The target is a DUF2007 domain-containing protein from Flavobacterium.

Target sequence: MRYAISYDSVQEFVLEHDLKENNIIVLHPHDYDVVAAEFADENNITIYRSFQILGISVVEDTADEVKKNHISVMELAAS

Starting antibody Fv, numbered sequentially along each chain: VH: QVQLVQSGAEVKKPGASVKVSCKASGYNFIRSSLHWVRQAPGQGLEWMGRIIVMNAYTKYAPRLQDRVTMTRDTSTSTVYMELSSLRSEDTAVYYCARGTFLTGLDYWGQGTTVTVSS VL: DVVMTQSPLSLPVTLGQPASISCKSSQSLLDGYGDNLLHWFQQRPGQSPRRLIYKASTRDSGVPDRFSGSGSGTDFTLKISRVEAEDVGVYYCMQSFDPLRTFGQGTRLEIK

The predicted pose of the binder on its target:
Amino acid sequence: MRYAISYDSVQEFVLEHDLKENNIIVLHPHDYDVVAAEFADENNITIYRSFQILGISVVEDTADEVKKNHISVMELAAS
Amino acid sequence: QVQLVQSGAEVKKPGASVKVSCKASGYNFIRSSLHWVRQAPGQGLEWMGRIIVMNAYTKYAPRLQDRVTMTRDTSTSTVYMELSSLRSEDTAVYYCARGTFLTGLDYWGQGTTVTVSS
Amino acid sequence: DVVMTQSPLSLPVTLGQPASISCKSSQSLLDGYGDNLLHWFQQRPGQSPRRLIYKASTRDSGVPDRFSGSGSGTDFTLKISRVEAEDVGVYYCMQSFDPLRTFGQGTRLEIK
Repeated sequence: MRYAISYDSVQEFVLEHDLKENNIIVLHPHDYDVVAAEFADENNITIYRSFQILGISVVEDTADEVKKNHISVMELAAS
Repeated sequence: QVQLVQSGAEVKKPGASVKVSCKASGYNFIRSSLHWVRQAPGQGLEWMGRIIVMNAYTKYAPRLQDRVTMTRDTSTSTVYMELSSLRSEDTAVYYCARGTFLTGLDYWGQGTTVTVSS
Repeated sequence: DVVMTQSPLSLPVTLGQPASISCKSSQSLLDGYGDNLLHWFQQRPGQSPRRLIYKASTRDSGVPDRFSGSGSGTDFTLKISRVEAEDVGVYYCMQSFDPLRTFGQGTRLEIK
């Protein structure tokens, strides 16, 4: 199934949901790979650890909790 | 209240370029995305592309990708659409509109008529 | 590209009667959160388009409740329960599931 998750759509997700620096986007490993590759290509860089989209950290789900075509958001505790 | 106010009508010759502006007010311009949609006389709507204001990231319709450029000026809350190598079939009303994948295009500008004639 | 197909393309309607417009997409527009990324716009003669319905069924602020949207996946419908003279215009569906947005061809609603 074609999914909505891409570098483009994650950017709009950040804007639509008004995500801030205390938020972290968590993606299924397949979606993470797609987004990371598109981000790297668009910005002409190599990703080696992590990256940010519009100031929001994007991480890979390693706990098998995030499905394909889903965006999960974590919130860091505010001080 | 959200407003999108576009620049005035243009008359161009084939081969020229046109640059249309869209000034936004009444909302957080930086955290928005703006689209350009055109409509040839008597025809339907054609999506041209979108710019994400914060980082200037663009996505263009493949048919127009080699001729369209979208930019923004954050100091004036304005986005621009430039279409080069104009042809008579580029004669249309050009609209800017705001929105994300969830909202569609929730606010529209008044439209800018561009006429390309030899 | 996601192809959006509207029918009918021309819709003459008697005042006070219902109207129904179909929009079909070449692929599912249902995202992973259960939202259908399909939107409806109205363009009155001589005016800019205006959003009527977003996410298939959510009516925009200020849109009369005689307008309703329904459908999921690939098949969507815009209904007007009782057509009024002010409803004359062209109606468009648009998908936003793909970053490359695409519109249907438009349906011209006219009063018989």

All structures and binding outcomes described here are computed predictions, and none comes from an assay.

Under the VH Y57H + F101H variant, interaction with the target is predicted to be disfavoured relative to the starting sequence. VH Tyr57, in CDR-H2, lies against target Tyr7, Asp8, Gln11 and Glu42, all in helices. Histidine keeps the Tyr7 contact and hydrogen-bonds to Gln11 and Glu42, but leaves Asp8, which forms a salt bridge with VH Lys59. In CDR-H3, VH His101 retains the phenylalanine's contacts with target Glu12 and Phe13 and adds a backbone hydrogen bond to Glu12. The new polar bonds may not repay the loss of the larger rings, although the two substitutions cannot be judged separately. The start remains the parent sequence.

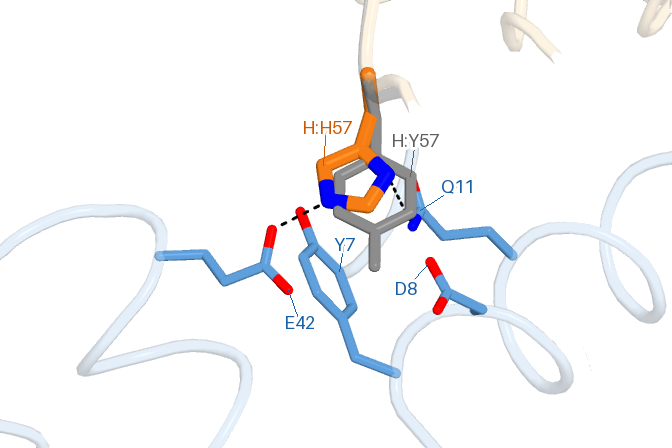
VH Y57H, with the old side chain in gray, the new one in orange, and target Tyr7, Asp8, Gln11 and Glu42 in blue. These views use one predicted model apiece and draw its polar contacts as dashes; the description keeps to bonds found in a majority of the models.

Against the target, the VH T103S + VL Y33L variant is predicted to perform better than the parent sequence. VH Thr103 in CDR-H3 only grazes target Glu16, whereas serine hydrogen-bonds to it through both backbone and side chain. Glu16 also gains a bond to the VH Leu102 backbone and a salt bridge with VL Lys55, while losing VH Thr100, and VH Phe101 leaves target Glu12. In CDR-L1, VL Leu33 meets target Phe13 in place of the tyrosine's contacts with His70 and Ile71. Better pairing of the Glu16 carboxylate or the new hydrophobic contact could explain the gain. Both substitutions are carried forward.

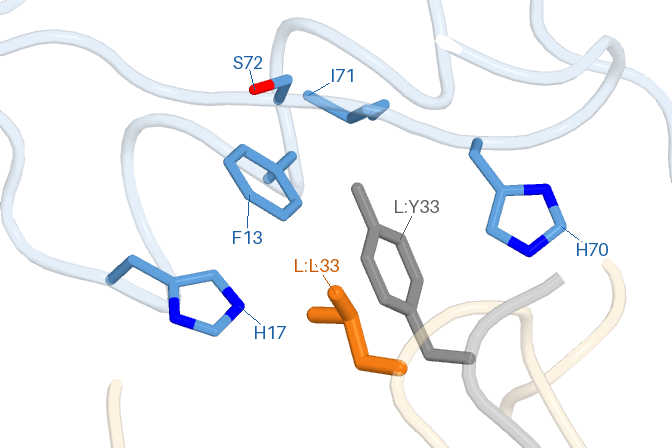
VL Y33L, shown with target Phe13, His17, His70, Ile71 and Ser72.

If VH M54L + Y57N is tested, it is expected to come out far behind the parent sequence. In CDR-H2 of the parent, VH Met54 touches target Leu54 and VH Tyr57 covers the patch around target Tyr7. The variant cannot be placed reliably on the target, so its contacts are unknown. Asparagine is probably too small to replace the ring, but the leucine may also contribute.

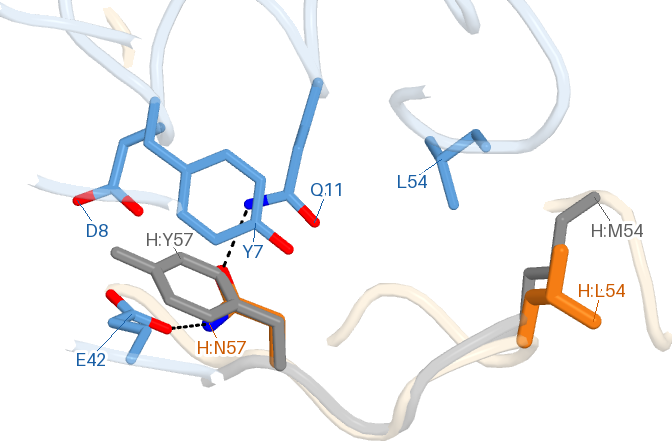
VH M54L + Y57N, shown with target Tyr7, Asp8, Gln11, Glu42 and Leu54.

With the parent sequence as the baseline, VH F101I + VL P99M lowers predicted affinity. VH Phe101 rests against target Asp18 in this parent, while isoleucine sits against Glu12. In CDR-L3, VL Met99 contacts target Asp8 as proline does. Target Glu16 gains a hydrogen bond from VH Thr100 and contact with VH Leu102, but loses its bond to the VH Ser103 backbone and its salt bridge with VL Lys55. That exchange, or the loss of proline's rigidity, may account for the decline.

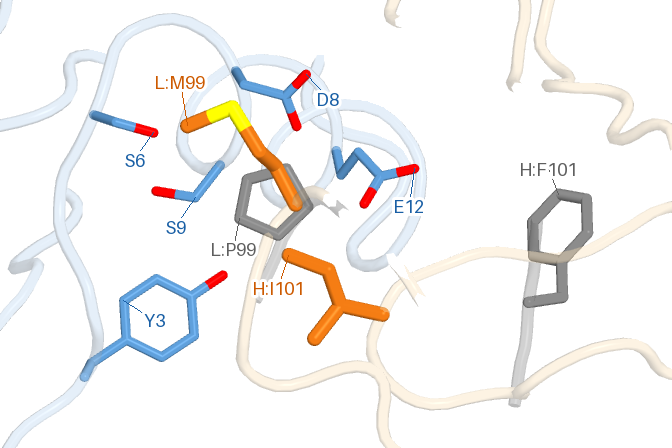
VH F101I + VL P99M, with the old binder laid onto the new pose beside target Tyr3, Ser6, Asp8, Ser9 and Glu12.

The VH Y57F variant's modelled binding falls short of the parent sequence's. Phenylalanine keeps the contacts with target Tyr7, Asp8, Gln11 and Glu42, and VH Lys59 gains a salt bridge with Asp8, so the contacts do not explain the drop. Only the hydroxyl is removed, which suggests that it matters on this largely polar patch.

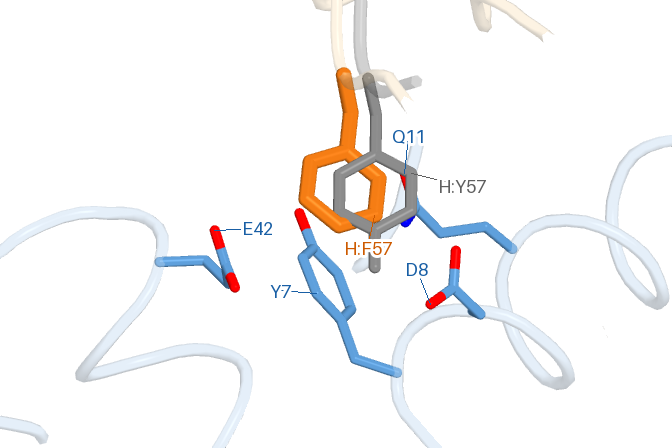
VH Y57F beside target Tyr7, Asp8, Gln11 and Glu42.

Under VH N55M + VH T100I + VL F97V, interaction with the target is predicted to be strongly disfavoured. In the parent, VH Asn55 in CDR-H2 hydrogen-bonds to target Gln11 and touches Leu54, VH Thr100 meets target Leu15, and VL Phe97 in CDR-L3 lies against target Arg2 and Tyr3. No dependable binding mode emerges for the variant. Methionine lacks the hydrogen-bonding amide and valine has less reach than phenylalanine, but any of the three substitutions could be responsible.

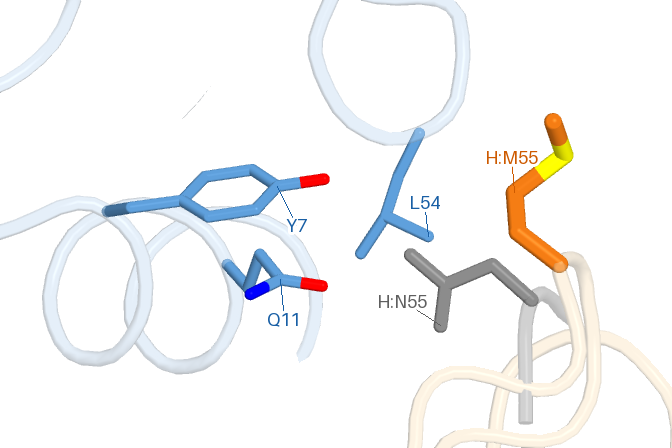
VH N55M, shown with target Tyr7, Gln11 and Leu54.

Against the target, VH Y57M is computed to perform far worse than the parent sequence. Its placement is too uncertain to show what becomes of the tyrosine's contacts around target Tyr7. This single substitution costs more than phenylalanine does, suggesting that a flat aromatic ring supplies a fit that a flexible hydrophobic chain cannot.

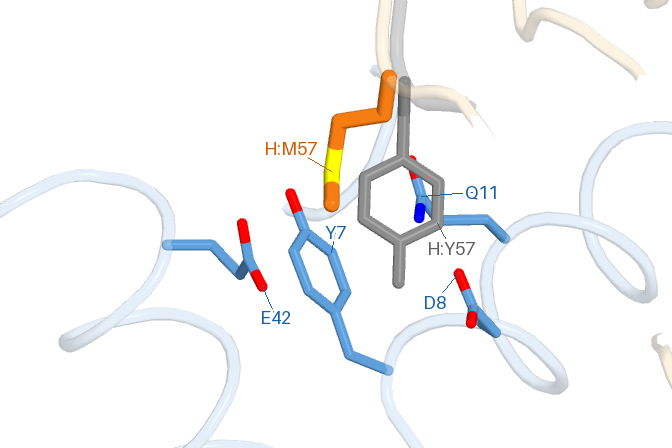
VH Y57M beside target Tyr7, Asp8, Gln11 and Glu42.

If tested, VH Y57H + VH T100H + VL R101N is expected to trail the parent sequence by a wide margin. Besides replacing VH Tyr57 and the threonine against target Leu15, it removes the CDR-L3 arginine that forms a salt bridge with target Glu12. Neutral asparagine cannot supply that charge pairing, which may compound the loss of the tyrosine, but there is no reliable complex from which to judge.

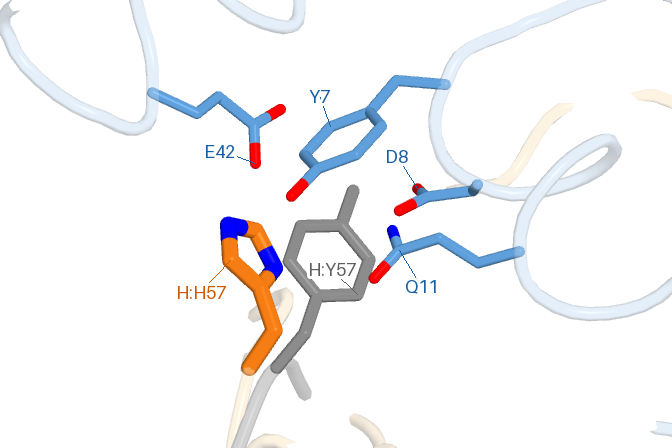
VH Y57H, shown with target Tyr7, Asp8, Gln11 and Glu42.

Relative to the parent sequence, VH R31L sharply lowers predicted affinity. VH Arg31, in CDR-H1, forms a salt bridge with target Asp18 and a hydrogen bond to the Leu19 backbone, both in a loop. A leucine side chain can make neither, and the variant has no well-defined position on the target. These polar interactions appear to outweigh any repulsion between the arginine and nearby target Lys20.

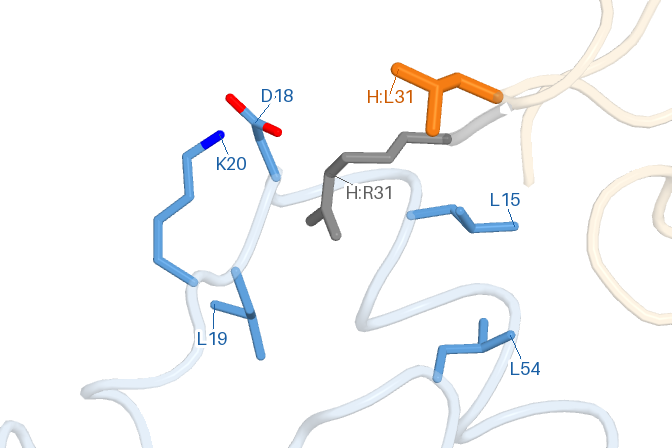
VH R31L beside target Leu15, Asp18, Leu19, Lys20 and Leu54.

The modelled binding of VH T100L + VH F101I + VL G32A surpasses that of the parent sequence. VH Leu100 extends the threonine's contact with target Leu15 to Glu12 and Glu16. VH Ile101 trades the phenylalanine's contact with target Asp18 for Ser9 and Glu12, and its backbone hydrogen-bonds to Glu12 and Glu16. In CDR-L1, VL Ala32 rests on target Asn69 and His70, where glycine only brushes His70. VH Leu102 gains packing against target Glu16, while VH Arg50 loses packing against target Glu12, and VH Ile52 against target Leu15 and Leu54. The aliphatic pair may seat CDR-H3 more closely along the helix. Since F101I also appears in a disfavoured variant, it cannot be credited alone. All three substitutions are carried forward.

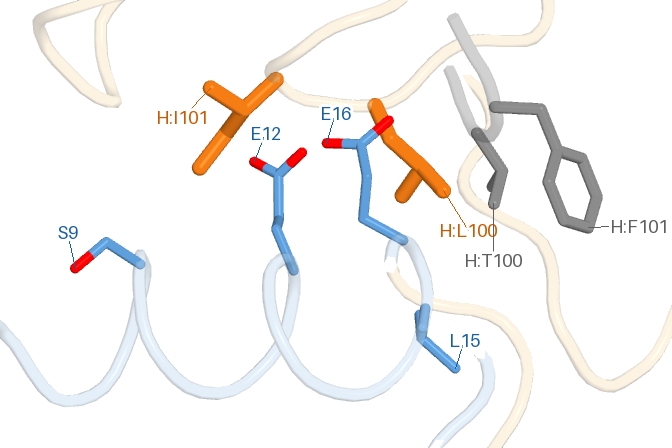
VH T100L + F101I, with the old binder laid onto the new pose beside target Ser9, Glu12, Leu15 and Glu16.

Under VH R31N + VL R101F, interaction with the target is predicted to be heavily disfavoured. In the parent, VH Arg31 engages target Leu15, Asp18 and the Leu19 backbone, and VL Arg101 pairs with target Glu12. The new contacts cannot be assigned with confidence, but neither replacement is charged, so the loss of the salt bridges is a likely cause.

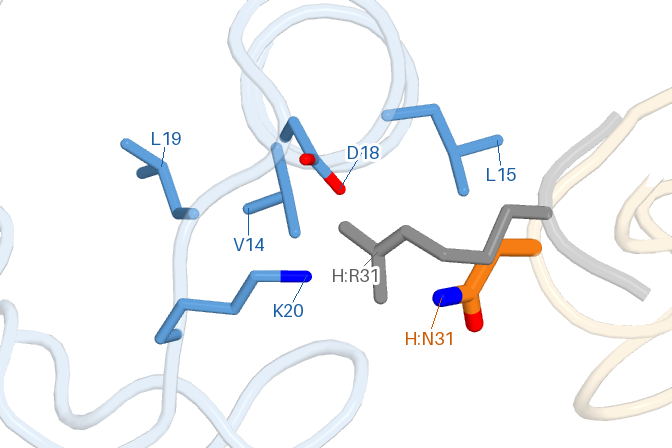
VH R31N, shown with target Val14, Leu15, Asp18, Leu19 and Lys20.

Against the target, VL Q27D is predicted to perform about on par with the parent sequence. Neither residue at this CDR-L1 position holds a lasting contact with the target, which probably explains the tolerance. Elsewhere, VH Arg31 gains a hydrogen bond to the target Val14 backbone, and the VH Ile101 backbone loses its bond to target Glu12. The substitution is not retained.

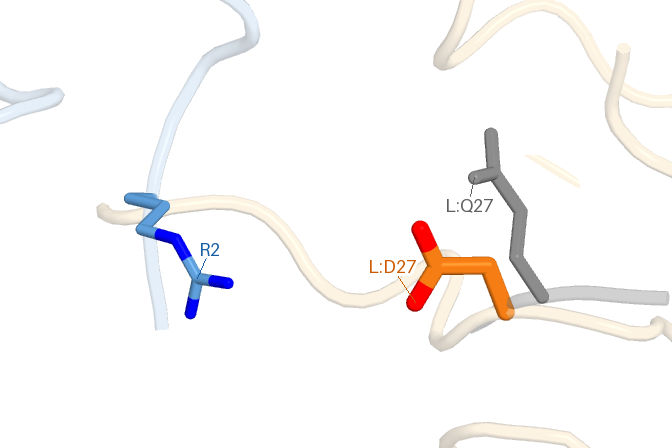
VL Q27D, shown with target Arg2.

If VH N55D + Y57T is tested, it is expected to fall far behind the parent sequence. Aspartate replaces the amide that bonds to target Gln11 and brings negative charge toward an acidic surface, while threonine removes the ring covering target Tyr7, Asp8, Gln11 and Glu42. Either change could be damaging, and the modelled complex is too uncertain to show new contacts.

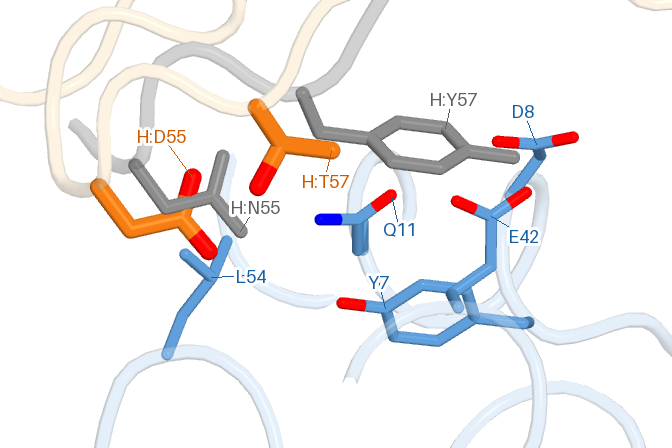
VH N55D + Y57T beside target Tyr7, Asp8, Gln11, Glu42 and Leu54.

With the parent sequence as the baseline, VH I101R leaves predicted affinity about unchanged. Arginine keeps the packing and backbone bond with target Glu12 and reaches Tyr3, but gives up Ser9 and the backbone bond to Glu16. VL Ala32 loses target His70, and VH Arg31 is no longer close to the like charge of target Lys20. Gains and losses may roughly cancel, and isoleucine stays.

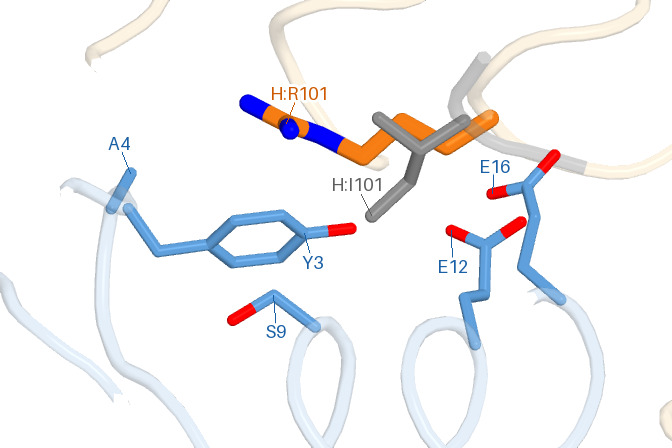
VH I101R, shown with target Tyr3, Ala4, Ser9, Glu12 and Glu16.

The computed binding of VH Y57E + K59N + L100Y is far poorer than the parent sequence's. In the parent, VH Tyr57 and Lys59 both touch target Asp8, and VH Leu100 fits against target Glu12, Leu15 and Glu16. The variant yields no trustworthy arrangement. Adding a carboxylate and removing a lysine near Asp8 probably creates repulsion, although the lost ring or the added bulk at VH position 100 could also matter.

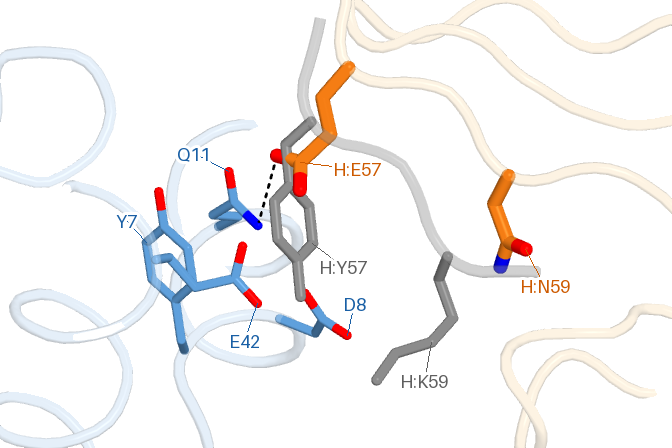
VH Y57E + K59N beside target Tyr7, Asp8, Gln11 and Glu42.

Under VH S33A, interaction with the target is predicted to be favoured over the parent sequence. Neither serine nor alanine at this CDR-H1 position touches the target consistently. However, VH Arg31 gains a hydrogen bond to the target Val14 backbone, and the VH Ser103 backbone gains one to target Glu16. The effect is presumably indirect, perhaps through the positioning of the loops. The substitution is carried forward.

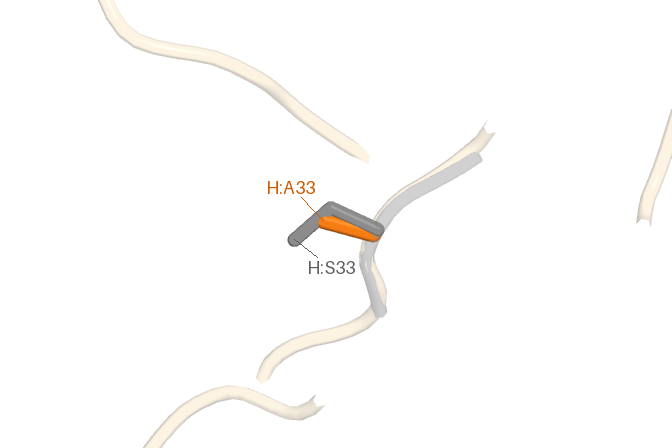
VH S33A, with no target residue close enough to be drawn.

The best design combines VH S33A + T100L + F101I + T103S with VL G32A + Y33L. Its predicted binding is far better than that of the start, and its interface is modelled with moderate confidence.

Final sequence: VH: QVQLVQSGAEVKKPGASVKVSCKASGYNFIRSALHWVRQAPGQGLEWMGRIIVMNAYTKYAPRLQDRVTMTRDTSTSTVYMELSSLRSEDTAVYYCARGLILSGLDYWGQGTTVTVSS VL: DVVMTQSPLSLPVTLGQPASISCKSSQSLLDALGDNLLHWFQQRPGQSPRRLIYKASTRDSGVPDRFSGSGSGTDFTLKISRVEAEDVGVYYCMQSFDPLRTFGQGTRLEIK

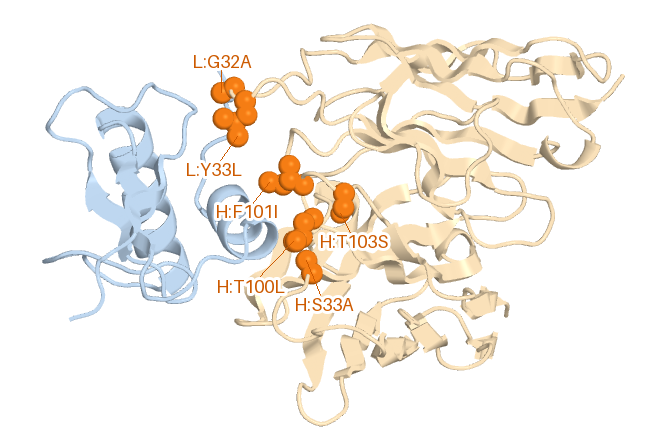
The final complex, with the target in pale blue, the binder in pale orange, and side chains that differ from the start as orange spheres.

The predictions favour a binder that meets this target's acidic residues with positive charge: VH Arg31 at Asp18, VH Arg50 at Asp8 and Glu12, and VL Arg101 at Glu12. Of these, only Arg31 is tested by a single substitution. They also favour tyrosine at VH position 57, where both ring and hydroxyl appear to count, with VH Asn55 bonding to target Gln11 beside it. In CDR-H3, the preferred combination is leucine at VH position 100, isoleucine or arginine at 101 and serine at 103, with the loop's backbone bonding to target Glu12 and Glu16. Alanine is favoured at VH position 33, while VL Ala32 and Leu33 are supported only in combination with other substitutions. The changes to avoid are replacing VH Tyr57, removing the salt-bridging arginines and, probably, adding acidic side chains to CDR-H2.